# Mutations at a nanobody interface with a phage head-tail connector protein

## The starting design

The target was a phage gp6-like head-tail connector protein from Hyphomicrobiales, possibly a single domain of it, and the binder was a 120-residue nanobody (VHH). All structures and binding effects described here were predicted by computation, not measured in experiments.

Target sequence: MALSLDDLKAHANITGDADDAVLARLLAAATKHVERVLGFPLDDTDELPEGAPADLEQAVYLLAAHWFENRETALVGLTTQPLPFGVADILAEHRRYTFG

Starting nanobody: QVQLQESGGGLVQAGGSLRLSCAASGRTSDLSQMAWFRQTPGKEREFVAAIILRIGTALYADSVKGRLTISRGNAKNTVSLQMNVLKPDDTAVYYCAALEGENTLGYDYWGQGTQVTVSS

The predicted pose of the binder on its target:
Amino acid sequence: MALSLDDLKAHANITGDADDAVLARLLAAATKHVERVLGFPLDDTDELPEGAPADLEQAVYLLAAHWFENRETALVGLTTQPLPFGVADILAEHRRYTFG
Amino acid sequence: QVQLQESGGGLVQAGGSLRLSCAASGRTSDLSQMAWFRQTPGKEREFVAAIILRIGTALYADSVKGRLTISRGNAKNTVSLQMNVLKPDDTAVYYCAALEGENTLGYDYWGQGTQVTVSS
Repeated sequence: MALSLDDLKAHANITGDADDAVLARLLAAATKHVERVLGFPLDDTDELPEGAPADLEQAVYLLAAHWFENRETALVGLTTQPLPFGVADILAEHRRYTFG
Repeated sequence: QVQLQESGGGLVQAGGSLRLSCAASGRTSDLSQMAWFRQTPGKEREFVAAIILRIGTALYADSVKGRLTISRGNAKNTVSLQMNVLKPDDTAVYYCAALEGENTLGYDYWGQGTQVTVSS
């Protein structure tokens, strides 16, 4: 999986480097959250024998970008918000193979 | 509890190279990211690079792209920062930091720092 800060910034329309540390934390948190929803790690070679597909990369970016945008305006914790609709669709596609 | 230990700092001439290392010990199973920051006297800590530990994804500040490379080390929960074409402006104390779980508010653990000095 080849995530980058540049690609996240493009998803979130962010310019400059002032938010690099928080964006790096959001990418790590989004990765872990996606793994929790899927029920398997993104480096799981049994579930993902050719590595994490591009739609799972997009789900991580979209979730991190969503949390960044809501971090600016929300008064409550980011992880209590529902998944963005596009992210939920991507994860549901992969999740149904995992949970049966 | 997690402890972070940096190593590899020192004095180097401009244009030279150094390799920094950070080892995490203790209850490391829930670490999601390790990162490098740097700080010069009188300034705030500056993000340099991070790596998402499970998947190995490296993330860089614009100011260091192409010169610095973060990677997972051979040992579990060890990261390194390969620093090439060093400039006097790279002179700073370099800190290792680690993130636990899905924490988005700040880094949970910090090392003591290692001095890097680049002479002109």

Residues are numbered sequentially along each chain, without an antibody numbering scheme.

The nanobody lay along the target helix spanning roughly D20 to R36. Its framework residues F37 and F47 covered target A21, while Q33 in CDR1 and I52 in CDR2 met the helix around target A24 to A28. CDR2 also reached the target's N-terminus, and CDR3 gathered around target R25. Salt bridges linked binder D30 to target K32, binder R54 to target E35 and D43, binder K65 to target D6, and binder E102 to target R36.

Each candidate carried mutations in the nanobody and was compared with the template, the best design up to that point. The starting design was the first template.

## Loop contacts with target M1, R25 and K32

The first candidate was I55Q+T104F. I55 in CDR2 rested on target M1, while T104 in CDR3 touched target L26 and hydrogen-bonded through its backbone to target R25. The candidate ranked far worse. No reliable binding geometry emerged, so the cost of a polar side chain at 55 could not be separated from any effect of the ring at 104.

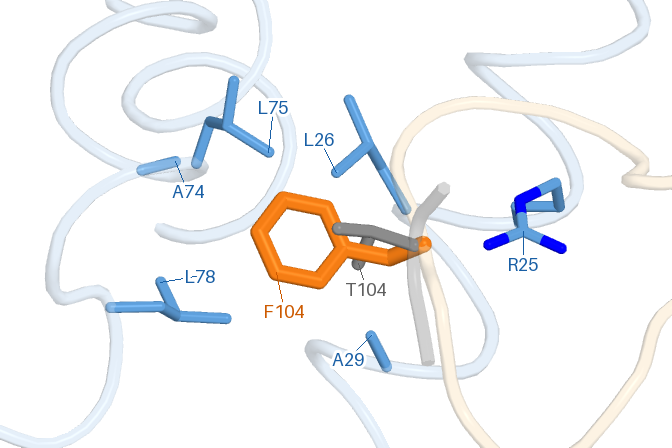
T104F is shown near target R25, L26 and L78, with the old side chain in gray, the new one in orange and target residues in blue. Here and below, any dashes link polar atoms that lie close in one sampled model; a bond that most other predictions lack is treated as absent in the text.

A50L+I55V altered CDR2 at A50, which only grazed target A24, and at I55, the contact with target M1. The modelled interaction became much weaker, and the nanobody could not be placed with confidence. Leucine may have crowded the helix, or the shorter valine may have covered too little of the target.

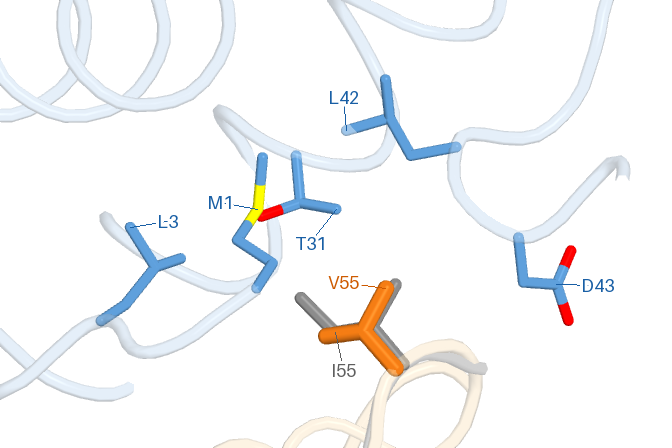
I55V is overlaid on the template's pose near target M1, L3 and L42.

D30Q+Y107M replaced the CDR1 aspartate paired with target K32 and the CDR3 tyrosine lying against target R25. These mutations were predicted to diminish binding sharply, and the docking was uncertain. They removed both a charge pair and a flat ring suited to lying against arginine, and either loss could have mattered.

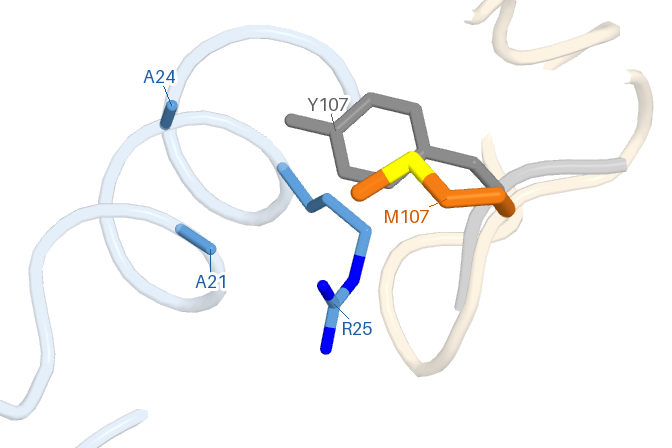
Y107M is overlaid on the template's pose beside target A21, A24 and R25.

S32V+N103Y involved marginal contacts: S32 in CDR1 brushed target A28 and K32, and N103 in CDR3 brushed target R25. The candidate ranked far below the template and had no dependable pose. Such light contacts did not explain the result, although a change in loop shape was possible.

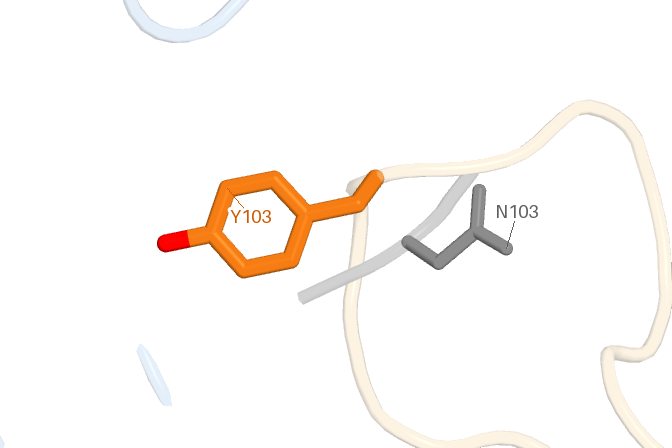
N103Y is overlaid on the template's pose, with no target residue close enough to be drawn.

## The target's N-terminus and helix face

I55L+L59M exchanged hydrophobic residues in CDR2, where I55 met target M1 and L59 lay across target S4, L5, A24 and L27. The modelled interaction got weaker. L55 touched target D43 instead of M1, and M59 retained only target L5 and A24. Binder T57 also lost its hydrogen bond to the target M1 backbone, and binder D62 came near the like-charged target D17. Side-chain shape evidently mattered here, beyond hydrophobicity alone.

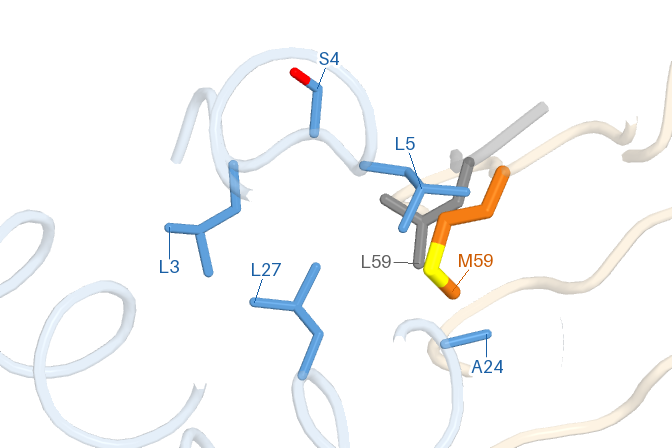
L59M is shown among target L3, S4, L5, A24 and L27.

In T57R+L99Y, the original T57 of CDR2 hydrogen-bonded to the target M1 backbone and touched target L3, while L99 of CDR3 leaned on target R25. The pair was expected to reduce affinity greatly. No convincing complex was obtained, perhaps because one or both larger side chains lacked room.

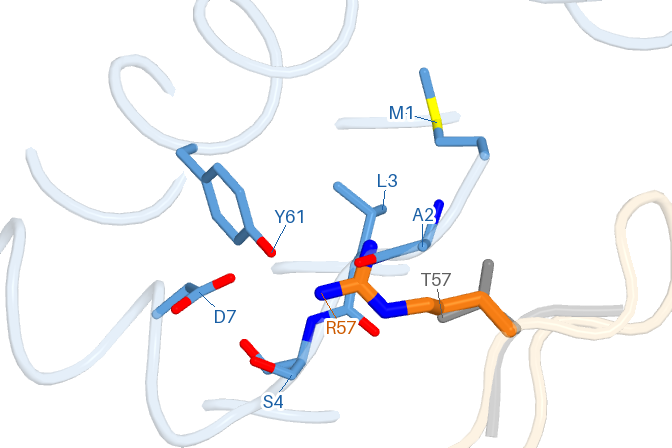
T57R is overlaid on the template's pose near target M1, A2, L3 and S4.

D30Y+G106L changed the salt-bridge partner of target K32 and a CDR3 glycine that scarcely reached target R25. Predicted binding fell steeply, with no well-defined pose. Tyrosine could not supply the negative charge, and leucine may have restricted a backbone that needed glycine's flexibility.

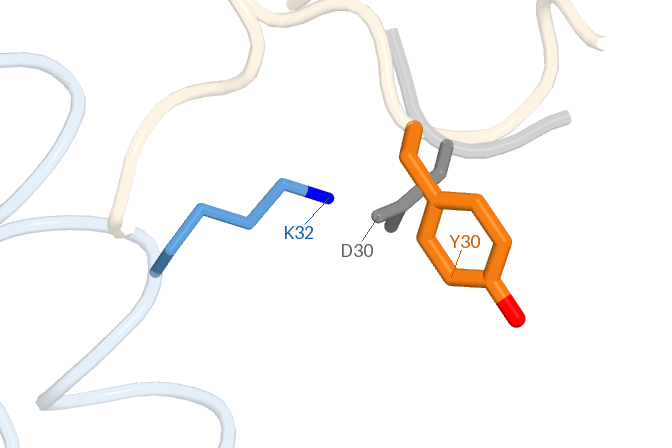
D30Y is shown beside target K32.

## Around target E35 and R25

R54S+T104I came next. R54 in CDR2 formed salt bridges with target E35 and D43 and touched target P41, while T104 held its backbone bond to target R25 and its contact with target L26. The candidate ranked better and became the template.

S54 hydrogen-bonded to target E35, and binder I52 gained contact with target T31. I104 kept the earlier contacts and extended to target L78 and T79. Isoleucine is branched like threonine but wholly nonpolar, which plausibly suited this leucine-rich patch, though neither mutation was tested alone.

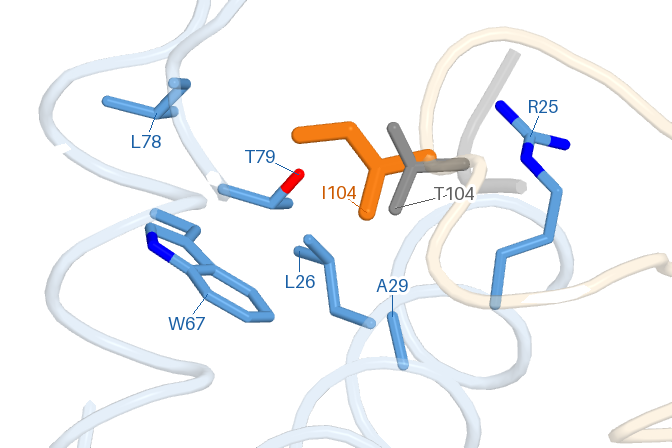
T104I is shown near target R25, L26, L78 and T79.

L99R+Y107F modified CDR3 residues that both lay against target R25. The modelled interaction weakened greatly, and the nanobody's position was unresolved. Placing an arginine beside the target's arginine was probably repulsive, but loss of the tyrosine hydroxyl could also have contributed.

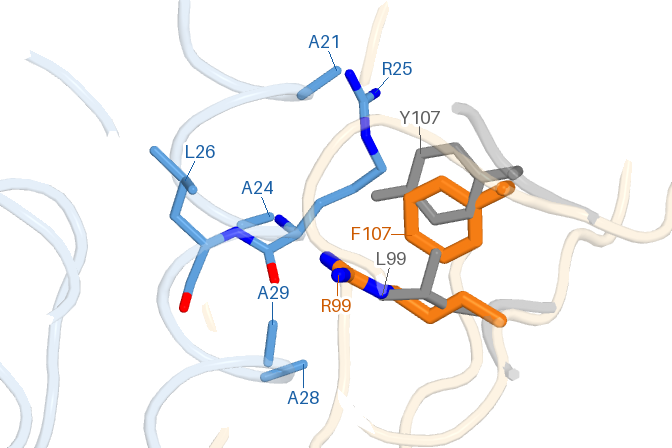
L99R+Y107F is overlaid on the template's pose near target A24, R25 and A28.

S32K+S54A replaced the serine that skimmed target A28 and K32 and the serine bonded to target E35. A large reduction in affinity was predicted. The pose shifted: the new lysine paired with target E35, A54 met target L42, and binder I55 and T57 reached target E57 and Y61, respectively. Binder D30 lost its salt bridge, and binder F37 and F47 lost target A21 and L5, respectively. The new charge pair may have drawn the nanobody away from its framework contacts.

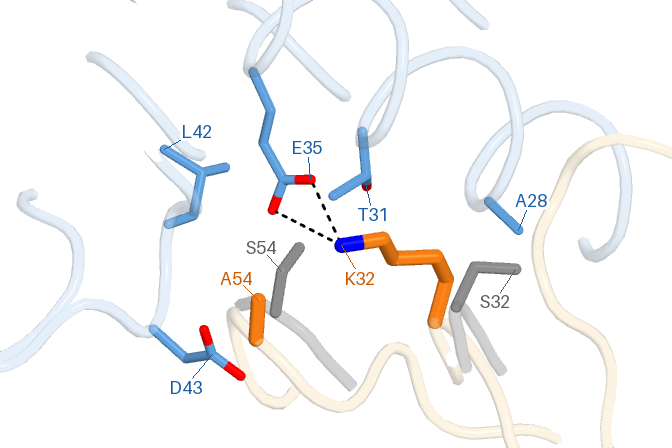
S32K+S54A is shown near target E35, L42 and D43, with the old binder overlaid on the new pose.

## CDR2 along the N-terminal segment

T57S+L105E altered T57, which bonded to the target M1 backbone and touched target L3, and L105 in CDR3, which had only glancing contact with target R25. The mutations were predicted to boost binding, and this candidate became the template.

S57 kept the earlier contacts and added a hydrogen bond to the target L3 backbone, while binder I55 gained contact with L3. Removing a methyl group may have let the hydroxyl settle closer to the target chain. E105 remained peripheral and formed no salt bridge with target R25, although a longer-range attraction could not be excluded.

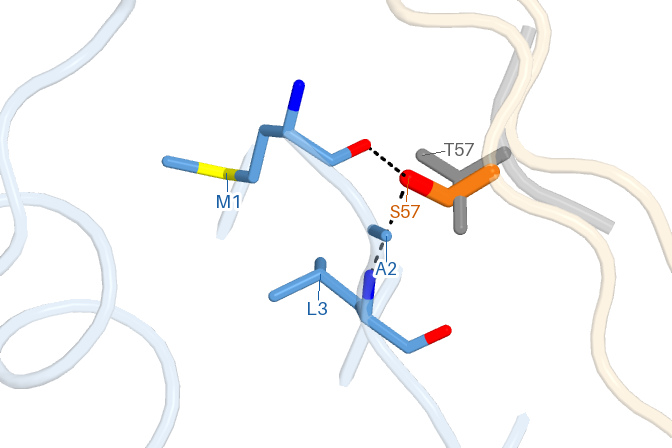
T57S is shown alongside target M1, A2 and L3.

I52P+S57D changed I52, which covered target L27, A28 and T31, and the serine bonded to the target's N-terminal backbone. The candidate ranked much worse. P52 made no lasting target contact, and D57 kept only a backbone-to-backbone bond with target L3. Binder S29, S32 and I55 found new contacts, but the D30 salt bridge disappeared, as did the packing of Q33 on target A24 and F37 on target A21. Proline may have distorted CDR2, and aspartate was probably a poor substitute for a hydrogen-bond donor.

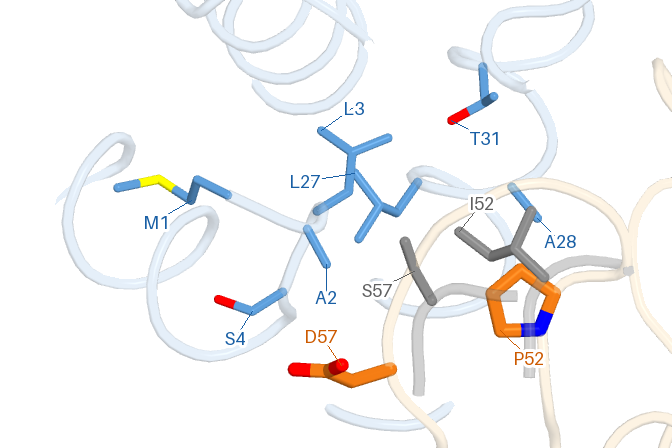
I52P+S57D is shown near target M1, L3, L27, A28 and T31.

I55S+L99S put serines in place of I55, by then nestled among target M1, L3, T31 and L42, and L99, which flanked target R25. The modelled interaction was far weaker. S55 only brushed target M1 and D43, and S99 had no steady contact. Binder Q33 moved from target A24 to R25, F47 lost target L5, and D30 lost its salt bridge. A new salt bridge from binder R72 to target D43 apparently could not make up for the missing hydrophobic bulk.

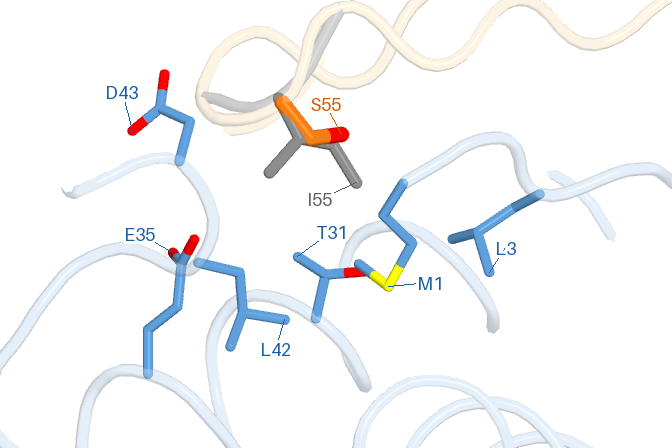
I55S is shown near target M1, L3, T31 and L42.

## Along the helix from target A24 to E35

S54R+I104Y restored arginine at the contact with target E35 and replaced the isoleucine lying on target L26, L78 and T79. The ranking was essentially unchanged, and the template was kept. R54 paired with target E35 and touched P41 and D43, but also approached the positive target K32. Y104 kept the backbone bond and lay against target R25, L26 and L78. An aromatic ring could therefore fit at 104, which cast suspicion on I55Q in the earlier I55Q+T104F.

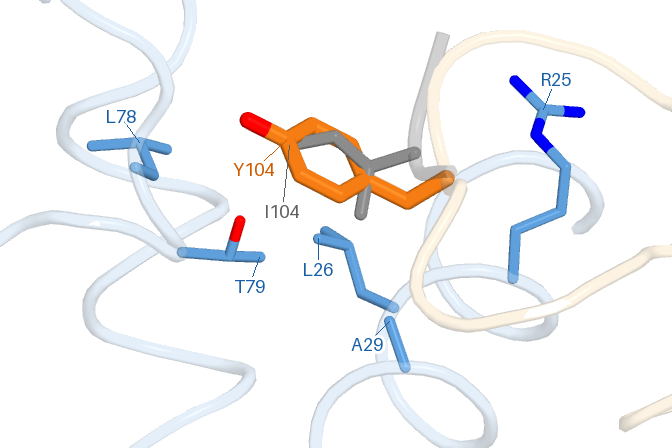
I104Y is shown near target R25, L26, L78 and T79.

Q33E+S54R combined the same replacement of S54, the partner of target E35, with a change at Q33, which bonded to the target A24 backbone and touched A24 and A28. This pair was expected to reduce affinity severely, and no trustworthy pose was found. Since R54 had been tolerated alongside Y104, Q33E was the likelier cause. Glutamate lacks glutamine's amide donor and would place a charge against small nonpolar residues.

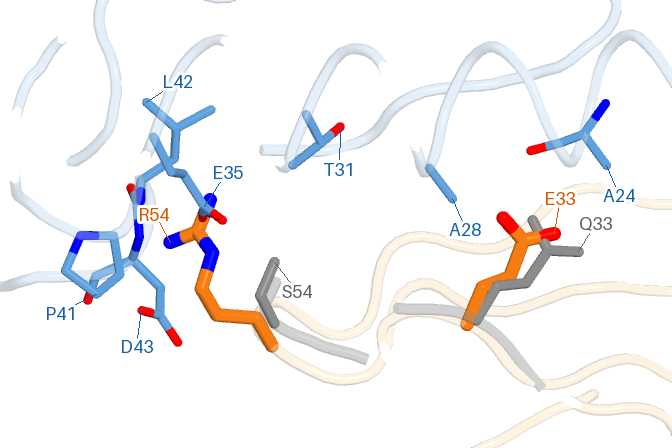
Q33E+S54R is overlaid on the template's pose near target A24, A28, E35 and D43.

S29F+D30N changed CDR1 at S29, which had no consistent target contact, and at D30, the partner of target K32. Predicted binding stayed about the same, so the template was retained. F29 made no stable contact either, while N30 hydrogen-bonded to target K32. A short polar residue seemed sufficient here, suggesting that charge loss alone did not explain the earlier results with D30Q and D30Y.

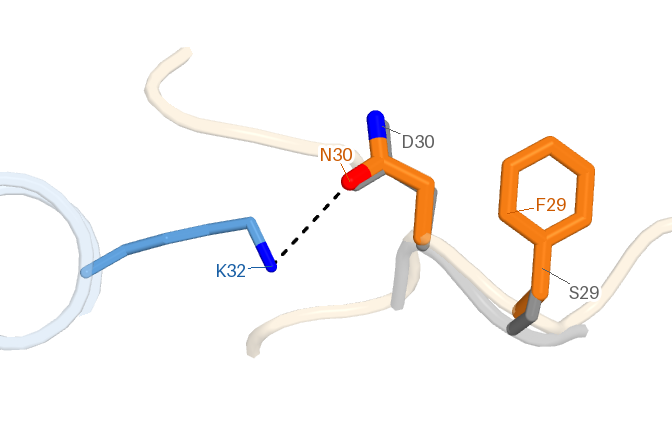
S29F+D30N is shown with target K32.

Q33Y+S54Y introduced tyrosines at the residues hydrogen-bonded to the target A24 backbone and to target E35. The candidate ranked far worse. Y33 touched target A24, R25 and A28 without the hydrogen bond, and Y54 merely grazed target K32 and D43. Binder D30 lost its salt bridge, I52 lost target T31, and I55 lost target M1. The rings may have held the loops away from the target.

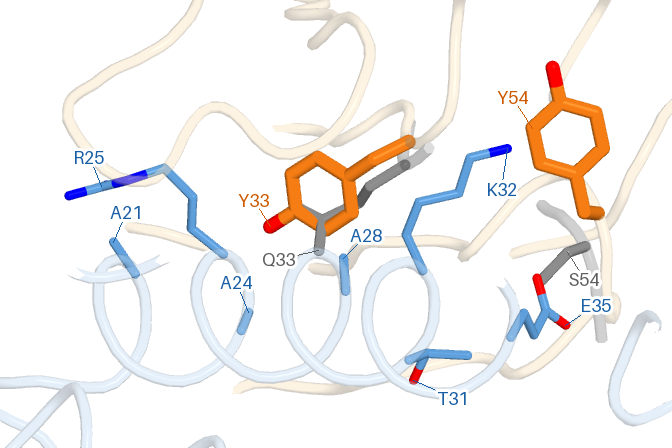
Q33Y+S54Y is shown near target A24, R25, A28, K32 and E35.

I52M+Y107Q replaced the isoleucine on target L27, A28 and T31 and the tyrosine against target R25. The mutations were predicted to diminish binding markedly, leaving the placement uncertain. Both substituted flexible chains for more rigid ones, which may have loosened the fit, but their effects could not be separated.

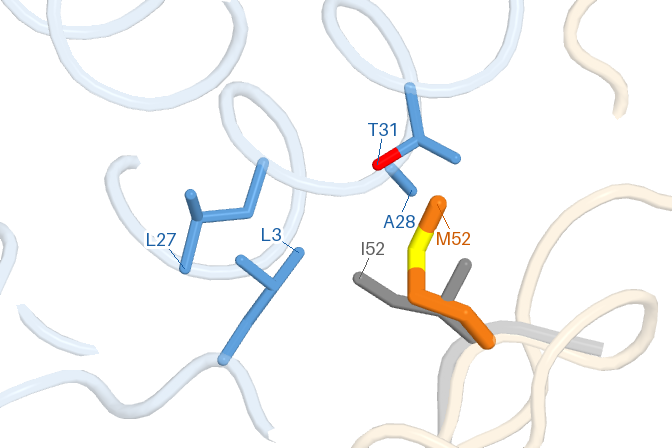
I52M is overlaid on the template's pose near target L3, L27, A28 and T31.

## What the target favors

The best design carried R54S+T57S+T104I+L105E. It ranked far better than the starting design, and its interface was predicted with confidence.

Final nanobody: QVQLQESGGGLVQAGGSLRLSCAASGRTSDLSQMAWFRQTPGKEREFVAAIILSIGSALYADSVKGRLTISRGNAKNTVSLQMNVLKPDDTAVYYCAALEGENIEGYDYWGQGTQVTVSS

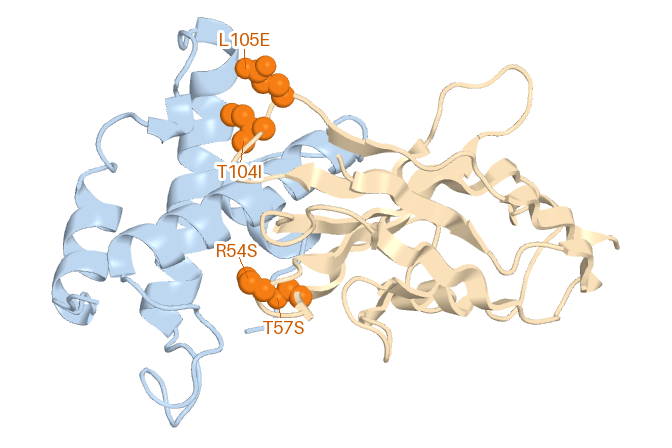
The final complex is shown with the target in pale blue, the binder in pale orange and side chains that differ from the start as orange spheres.

Because mutations came in pairs, preferences at single positions remained inferences. The predictions favored hydrophobic coverage of the helix and N-terminus: binder F37 and F47 over target A21, I52 on target L27, A28 and T31, I55 among target M1, L3 and L42, and L59 across target L3 to L5, A24 and L27. In CDR3, they favored keeping L99 and Y107 against target R25, with isoleucine or tyrosine at 104 reaching target L26 and L78.

The favored polar contacts were binder Q33 to the target A24 backbone, a small hydroxyl at 57 to the N-terminal backbone, serine or arginine at 54 to target E35, and aspartate or asparagine at 30 to target K32. The salt bridges from binder E102 to target R36 and from binder K65 to target D6 were present in the final design but were never tested by mutation.

The predictions argued against polar replacements at binder position 55, proline at 52, charges at 33 or 57, positive charge beside target R25, and larger side chains at 32, 50 or 106. New salt bridges did not rescue candidates that lost their close fit along the helix.